# Mutating a minibinder against a betaproteobacterial phosphoenolpyruvate protein kinase

Target, possibly a single domain of the kinase: MSEVLRLALSPAIVRNALRVALVVGTILNLINQGTPLISGEAVSWFHVFLNYLVPYCVSSYSAASHERARRRAG

Starting binder, 87 residues: DPPDEDEVLFVMIIVHVIVQTAKQTAQKAVKKAPGISESTAKRITKGAVKSAVKTARRIVKRSRIRRGDEVFHFVDTLEEFNFALVN

The two are predicted to dock like this:
């Protein structure tokens, strides 16, 4: 198991990744899914999910890799 | 130190939205263009991501936030993820 994956599970990184994911995902869903909701078309729940999952993964991985680099430097 | 952390999160949110919106807009535009090969569609989408990443890096530099190195690393990670997902 890589150190980055272990760090990505730490409570502080998870908390910050969730904050980023909730805000970014909500904004992206409003921008990209608002038209189907207004027109009554089926909302793609897969895209709704991805708009939260991708920012979470990016944020958690970025924080973990940055923390690993910081620990190696110090 | 909530001011430093909130500032970092705010800039991360802005740059993430910019990059993802550019990617998703390019993907939608490519989907509407019949006859475009998958290779060309990927190239157009990657170009949009690269342009948005340049803008994101400029925003981080202009913000002059205290933990800017962390946000630059975030932008690099965001670019990497978007290129991997497009491939």
């Amino acid at each position: 198991m890589s150190e980055v994956l272990r760090l990505a599970l730490s409570p502080a990184i998870v908390r910050n990744a969730l904050r980023v994911a909730l805000v970014v995902g909500t904004i992206l869903n409003l921008i990209n899914q608002g038209t189907p909701l207004i027109s009554g078309e089926a909302v793609s729940w897969f895209h709704v999910f991805l708009n939260y999952l991708v920012p979470y993964c990016v944020s958690s991985y970025s924080a973990a890799s940055h923390e690993r680099a910081r620990r190696r430097a110090g | 130190d909530p001011p430093d952390e909130d500032e970092v999160l705010f800039v991360m949110i802005i740059v993430h939205v910019i990059v993802q919106t550019a990617k998703q807009t390019a993907q939608k535009a490519v989907k509407k263009a019949p006859g475009i090969s998958e290779s060309t569609a990927k190239r157009i989408t990657k170009g949009a991501v690269k342009s948005a990443v340049k803008t994101a890096r400029r925003i981080v530099k202009r913000s002059r936030i205290r933990r800017g190195d962390e946000v630059f690393h975030f932008v690099d990670t965001l670019e990497e993820f978007n290129f991997a997902l497009v491939n």

The site was helical and largely hydrophobic. Binder helix 1 ran from the target's Asn16 across Val23, Val24, Ile27 and Leu28 to Asn32, while helix 3 covered the target's Cys57 to His66, around Val58 and Ser62. All structures and binding effects here were computed, not measured, and may be mistaken. Each variant was made from the best design so far, called the reference.

## 1. V17L, F74Y, V75I, T77V

With V17L, F74Y, V75I and T77V, the predicted binding outlook was positive. In helix 1, Val17 had touched only the target's Ile27, whereas the longer leucine also reached Val24 and Leu28. In helix 3, Tyr74 kept the phenylalanine's contacts, Val77 added the target's Tyr61 to Val58 and Ser62, and position 75 stayed off the interface. Binder Asp6 and Leu9 also gained the target's Arg19, and Ile13 its Val20. Fuller hydrophobic packing plausibly helped, though no mutation was isolated. This became the reference.

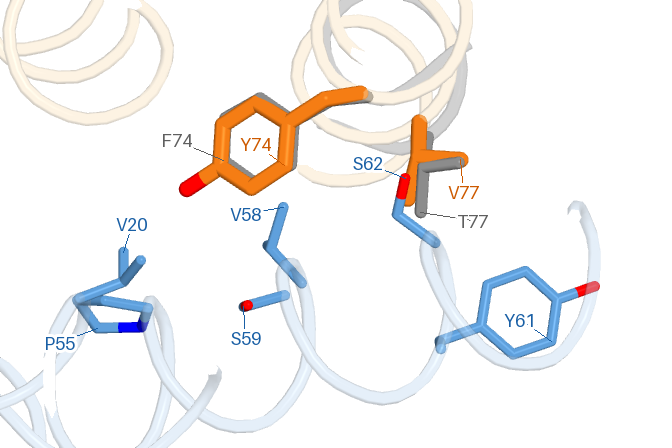
F74Y and T77V near the target's Val58, Tyr61 and Ser62, with old side chains gray, new ones orange and target residues blue. These views use one predicted model apiece and draw its polar contacts as dashes; a bond that most other predictions lack is treated as absent in the text.

## 2. Q24K, Y74I, F81A

Together, Q24K, Y74I and F81A were predicted to weaken binding greatly, and were dropped. No reliable pose emerged. In the reference, Gln24 hydrogen-bonded to the target's Asn32, and both aromatic rings lay against its Val58, so losing that cover may have mattered.

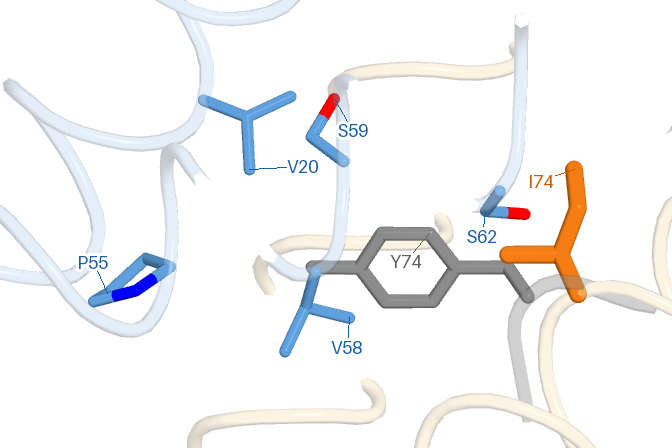
Y74I laid onto the reference pose, near the target's Val58, Ser59 and Ser62.

## 3. D1S, L9Q, V86A

In the D1S, L9Q, V86A variant, predicted recognition of the target was better. Leu9 had simply rested against the target's Asn16 and Arg19; glutamine hydrogen-bonded to both and touched Val20. Ser1, in the terminal loop, added a hydrogen bond to Arg19 that aspartate had not made, while position 86 remained out of contact. This polar end of the site seemed to suit polar partners. All three mutations were carried forward.

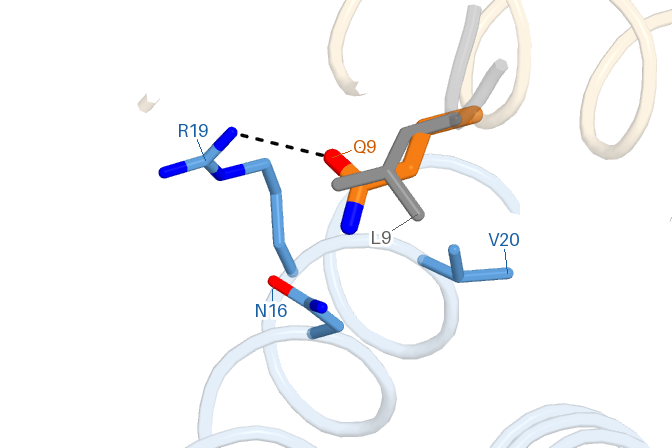
L9Q beside the target's Asn16, Arg19 and Val20.

## 4. S1E, D69E, H73Y, F81W

For S1E, D69E, H73Y and F81W, the computed outlook was strongly negative. Glu1 lost the target's Arg19, and Glu69 only grazed His66, to which aspartate had hydrogen-bonded. Tyr73 packed on the target's Ser65 and His66 but lacked histidine's bonds to Ser65 and the Ser62 backbone. Trp81 added the target's Val54, apparently too little compensation for the lost hydrogen bonds. The reference stood.

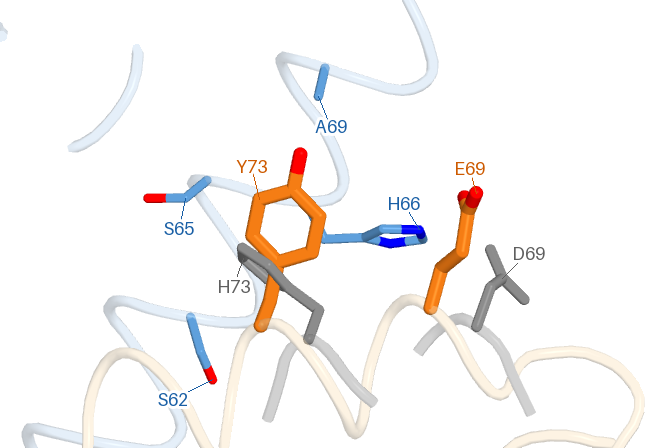
H73Y and D69E near the target's Ser62, Ser65 and His66.

## 5. L17W, E70L

L17W with E70L weakened predicted binding sharply, and neither was kept. Trp17 touched the target's Ile31 instead of Val24, Ile27 and Leu28, suggesting that the indole could not settle where leucine had. Leu70 lay against the target's His66 as glutamate had, so its contacts explained little.

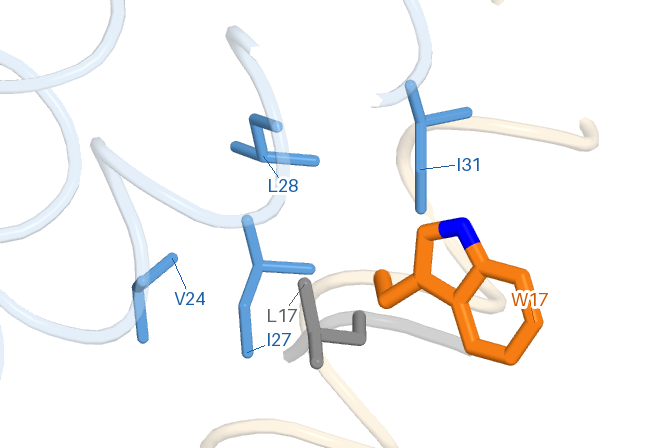
L17W among the target's Val24, Ile27, Leu28 and Ile31.

## 6. D6E, E70Y

With D6E and E70Y, modelled recognition was far poorer. Glu6 kept the charge but lost the salt bridge to the target's Arg19, so side-chain length probably mattered. Tyr70 extended from the target's His66 to Ser62 and Ala63, bonding to the Ala63 backbone, yet those extra contacts did not rescue the pair.

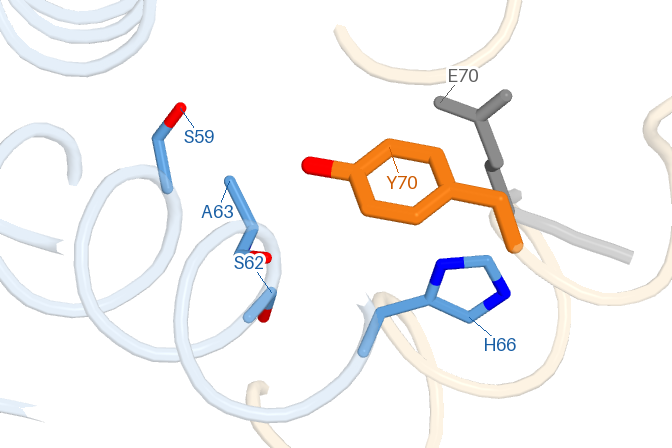
E70Y beside the target's Ser62, Ala63 and His66.

## 7. I13P, L17E, V77I

The predicted outlook for I13P, L17E and V77I was very poor, and the pose was too uncertain to read. Proline could have distorted helix 1 where Ile13 met the target's Val23 and Val24, and glutamate put a charge opposite its Ile27 and Leu28. The milder change at 77, in helix 3, could not be judged separately.

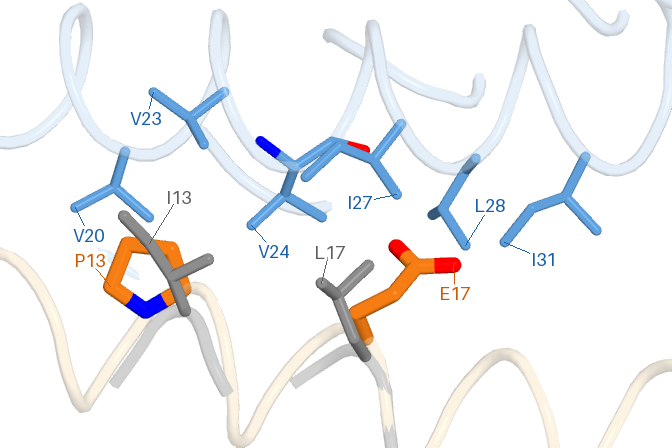
I13P and L17E laid onto the reference pose, near the target's Val23, Val24, Ile27 and Leu28.

## 8. K28A, Y74W

K28A and Y74W were computed to weaken binding severely, leaving no trustworthy pose. Alanine could not supply Lys28's hydrogen bond to the target's Asn32, and tryptophan may have been too large for Tyr74's place against the target's Val58, Ser59 and Ser62.

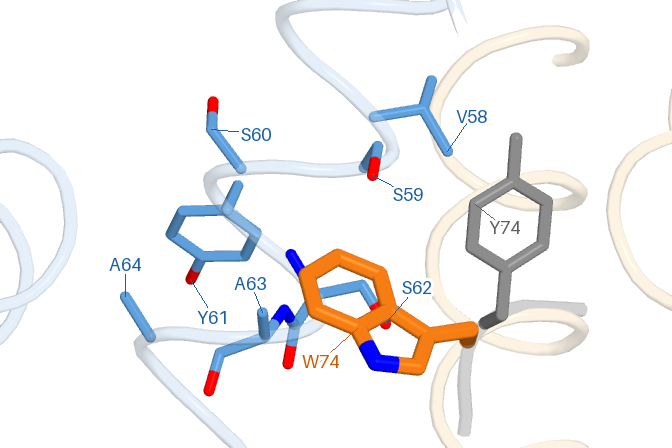
Y74W laid onto the reference pose, against the target's Val58, Ser59 and Ser62.

## 9. L17Q, Y74L, L85V

In the L17Q, Y74L, L85V variant, predicted recognition was much poorer. The complex could not be modelled with confidence. Glutamine brought a polar amide to the target's hydrophobic Val24, Ile27 and Leu28, while leucine removed the flat ring at binder position 74. Leu85 had only brushed the target's Val54, making it a less likely cause.

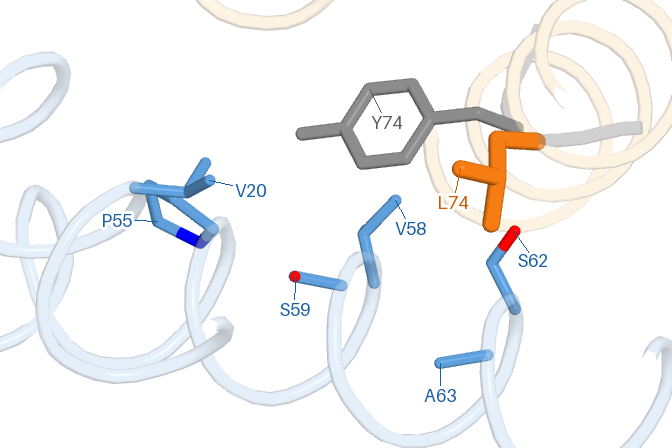
Y74L laid onto the reference pose, near the target's Val58, Ser59 and Ser62.

## 10. S1Q, D6Q

For S1Q with D6Q, the modelled outlook was negative. Neither glutamine held the target's Arg19, so both Ser1's hydrogen bond and Asp6's salt bridge disappeared, and binder Gln9 slipped off Val20. A neutral amide seemed a poor substitute for a carboxylate beside arginine. The reference was unchanged.

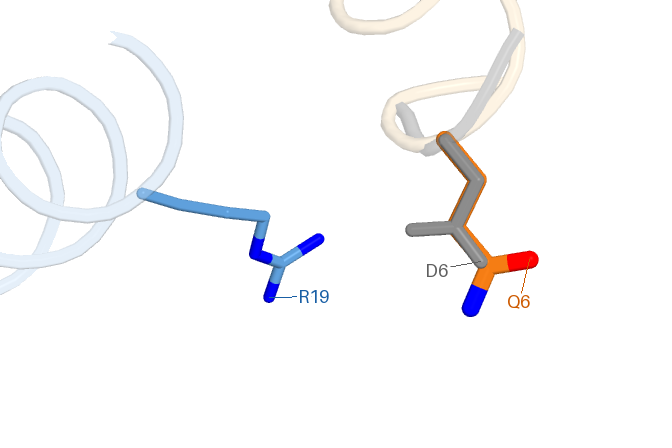
D6Q near the target's Arg19.

## 11. H16G, D69G, L85Q

H16G, D69G and L85Q greatly weakened predicted binding, and no dependable pose remained. The glycines removed binder His16's packing on the target's Val24, Pro55 and Val58 and Asp69's bond to its His66. They may also have loosened helices 1 and 3, whereas position 85 had little contact to lose.

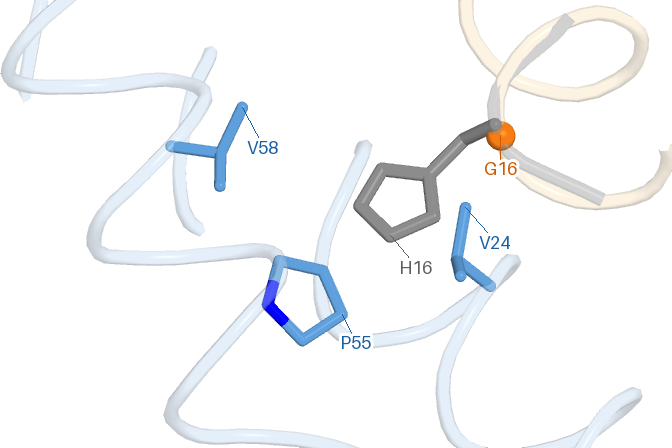
H16G laid onto the reference pose, near the target's Val24, Pro55 and Val58.

## 12. L17G, Q24F, K28N, E70F

With L17G, Q24F, K28N and E70F, computed recognition was far poorer, and the binder's placement was uncertain. Glycine deleted Leu17's hydrophobic side chain, both binder residues that bonded to the target's Asn32 were replaced, and a ring took the place of Glu70 beside its His66. Any of these could have contributed.

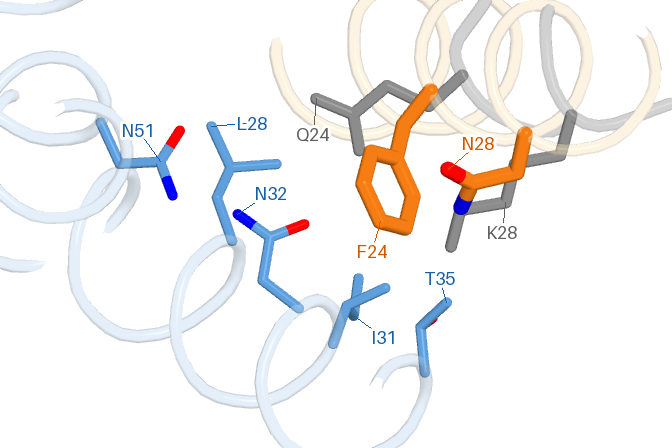
Q24F and K28N near the target's Leu28, Ile31, Asn32 and Asn51.

## 13. I13V, E70D, F81H

The predicted outlook for I13V, E70D and F81H was strongly negative. No credible pose emerged, although the changes were chemically modest. Valine offered less surface to the target's Val23 and Val24, aspartate shortened the side chain facing its His66, and histidine brought polarity to its Cys57 and Val58. Several small losses may have added up.

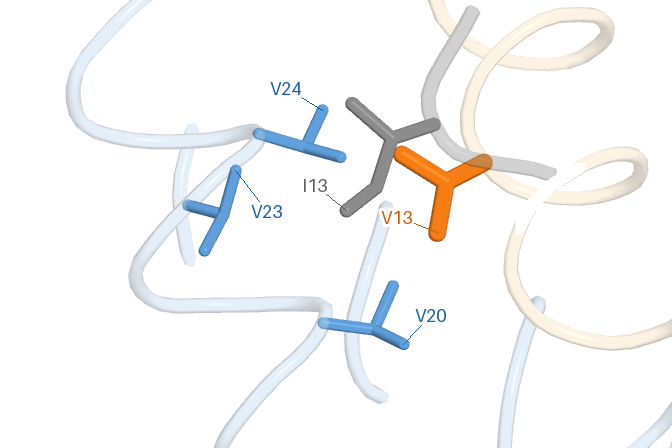
I13V near the target's Val20, Val23 and Val24.

## 14. L17D, E70A

L17D with E70A was predicted to weaken binding substantially. Asp17 retained only the target's Ile27, leaving a carboxylate on a greasy surface, which was probably costly. Ala70 scarcely reached the target's Ser62 and His66, and binder His73 lost its bond to the Ser62 backbone. Both mutations were discarded.

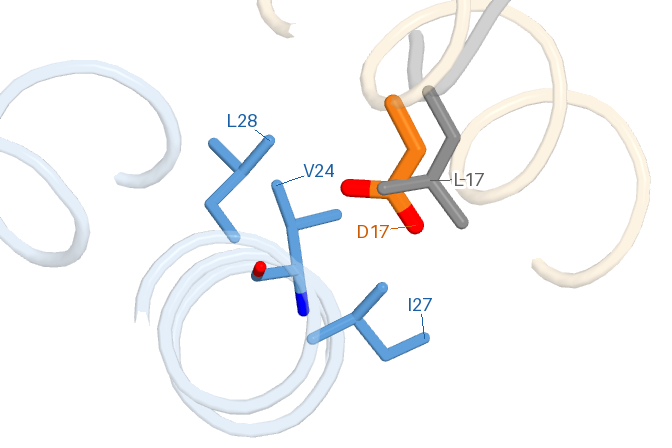
L17D beside the target's Val24, Ile27 and Leu28.

## 15. E5R, L78A

In the E5R, L78A variant, modelled recognition was much poorer. Arg5 lost glutamate's hydrogen bond to the target's Asn16 and brought positive charge to the region of Arg19. Ala78 was too short to pack properly on the target's Val58. New contacts from binder Gln24 to Asn51 and Phe81 to Tyr61 evidently did not compensate.

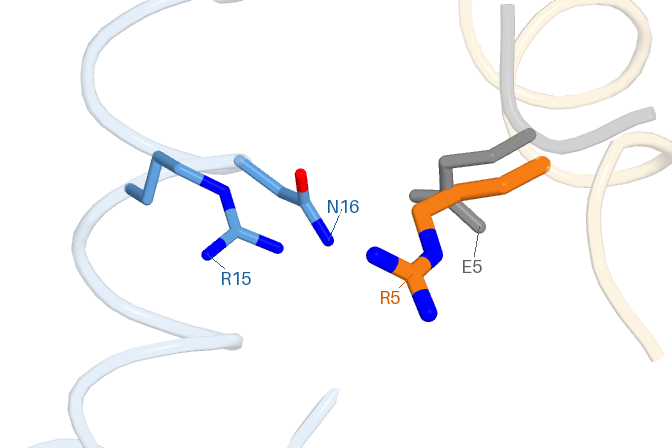
E5R near the target's Arg15 and Asn16.

## 16. D6S, L17R, Q24Y

For D6S, L17R and Q24Y, the computed outlook was negative, and the binder adopted a different pose. Ser6 lost the target's Arg19, and Tyr24 its Asn32. Arg17 left the target's Val24 and Ile27, lying along Leu28 and Ile31 and bonding to Asn32. Its long chain may have let the charge escape the hydrophobic patch, but the reference stayed ahead.

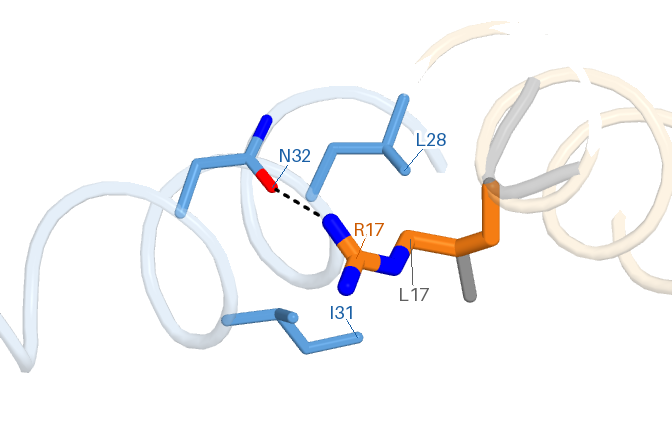
L17R near the target's Leu28, Ile31 and Asn32, with the old binder laid onto the new pose.

## 17. E5D, L17W

E5D and L17W weakened predicted binding by a wide margin. The shorter Asp5 no longer reached the target's Asn16. Trp17 touched the target's Ile27 and Ile31 but, as in variant 5, missed Val24 and Leu28, again suggesting a poorer fit than leucine.

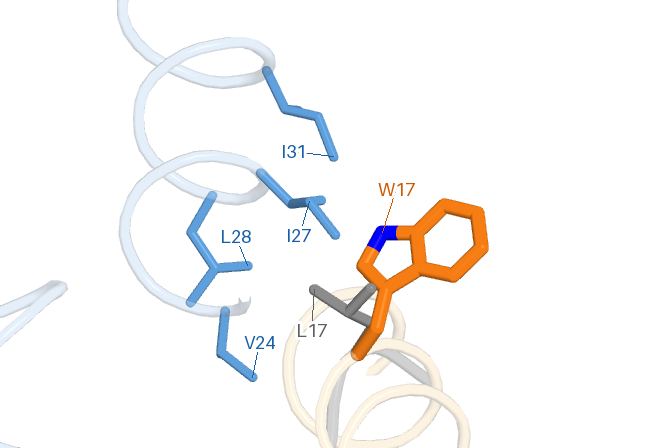
L17W among the target's Val24, Ile27, Leu28 and Ile31.

## 18. H16T, A52G

With H16T and A52G, predicted recognition was better. Binder Thr16 kept histidine's packing on the target's Val24 and Pro55 but gave up Val58, and binder Gln24 regained a hydrogen bond to Asn51. Position 52, in helix 2, had no steady contact before or after. A smaller residue at 16 may have let helix 1 seat more comfortably, though the contacts did not settle this. The variant became the reference.

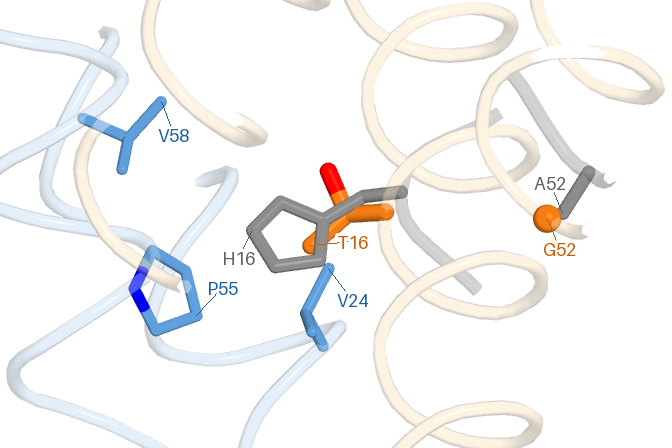
H16T and A52G, with the target's Val24, Pro55 and Val58.

## 19. Q9E, E70D

The modelled outlook for Q9E with E70D was negative. Glu9 formed a salt bridge with the target's Arg19 but surrendered glutamine's contacts with Asn16 and Val20. Asp70 hydrogen-bonded to the target's His66 while binder Asp69 lost that same bond. The new interactions thus seemed to displace old ones, and neither mutation was kept.

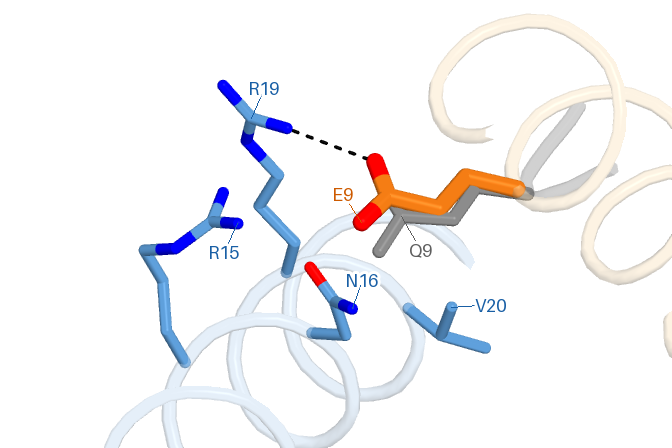
Q9E near the target's Asn16, Arg19 and Val20.

## What the predictions favor

Variant 18 was the best design overall, with a confidently modelled interface and far better predicted binding than the start. It carried D1S, L9Q, H16T, V17L, A52G, F74Y, V75I, T77V and V86A.

Final binder: SPPDEDEVQFVMIIVTLIVQTAKQTAQKAVKKAPGISESTAKRITKGAVKSGVKTARRIVKRSRIRRGDEVFHYIDVLEEFNFALAN

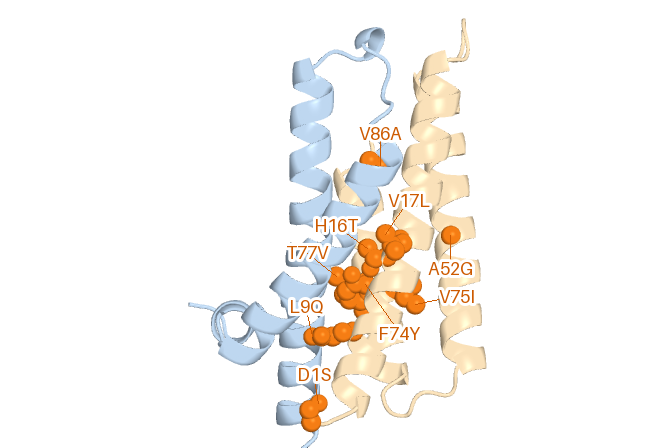
The final complex, with the target pale blue, the binder pale orange and side chains that differ from the start as orange spheres.

Since mutations always came in groups, preferences at single positions remained inferences. The predictions favored a hydrophobic center of well-matched size. On helix 1, that meant Ile13 and Leu17 against the target's stretch from Val20 to Leu28, with a compact Thr16 beside its Pro55. On helix 3, Tyr74, Val77, Leu78 and Phe81 surrounded the target's Val58, with phenylalanine or tyrosine the favored rings at 74.

Around that center, they favored polar side chains of the appropriate reach. Binder Glu5, Asp6 and Gln9 engaged the target's Asn16 and Arg19, and Gln24 and Lys28 its Asn32. Binder Asp69, Glu70 and His73 met the target's His66, with His73 also bonding to Ser62 and Ser65.

They argued against charged, polar or oversized residues at binder position 17, proline or glycine at helical contact positions, and trimming the side chains around the target's Val58 to alanine. Even exchanges between aspartate and glutamate called for caution, since a charge appeared useful only when it reached its partner without displacing another contact.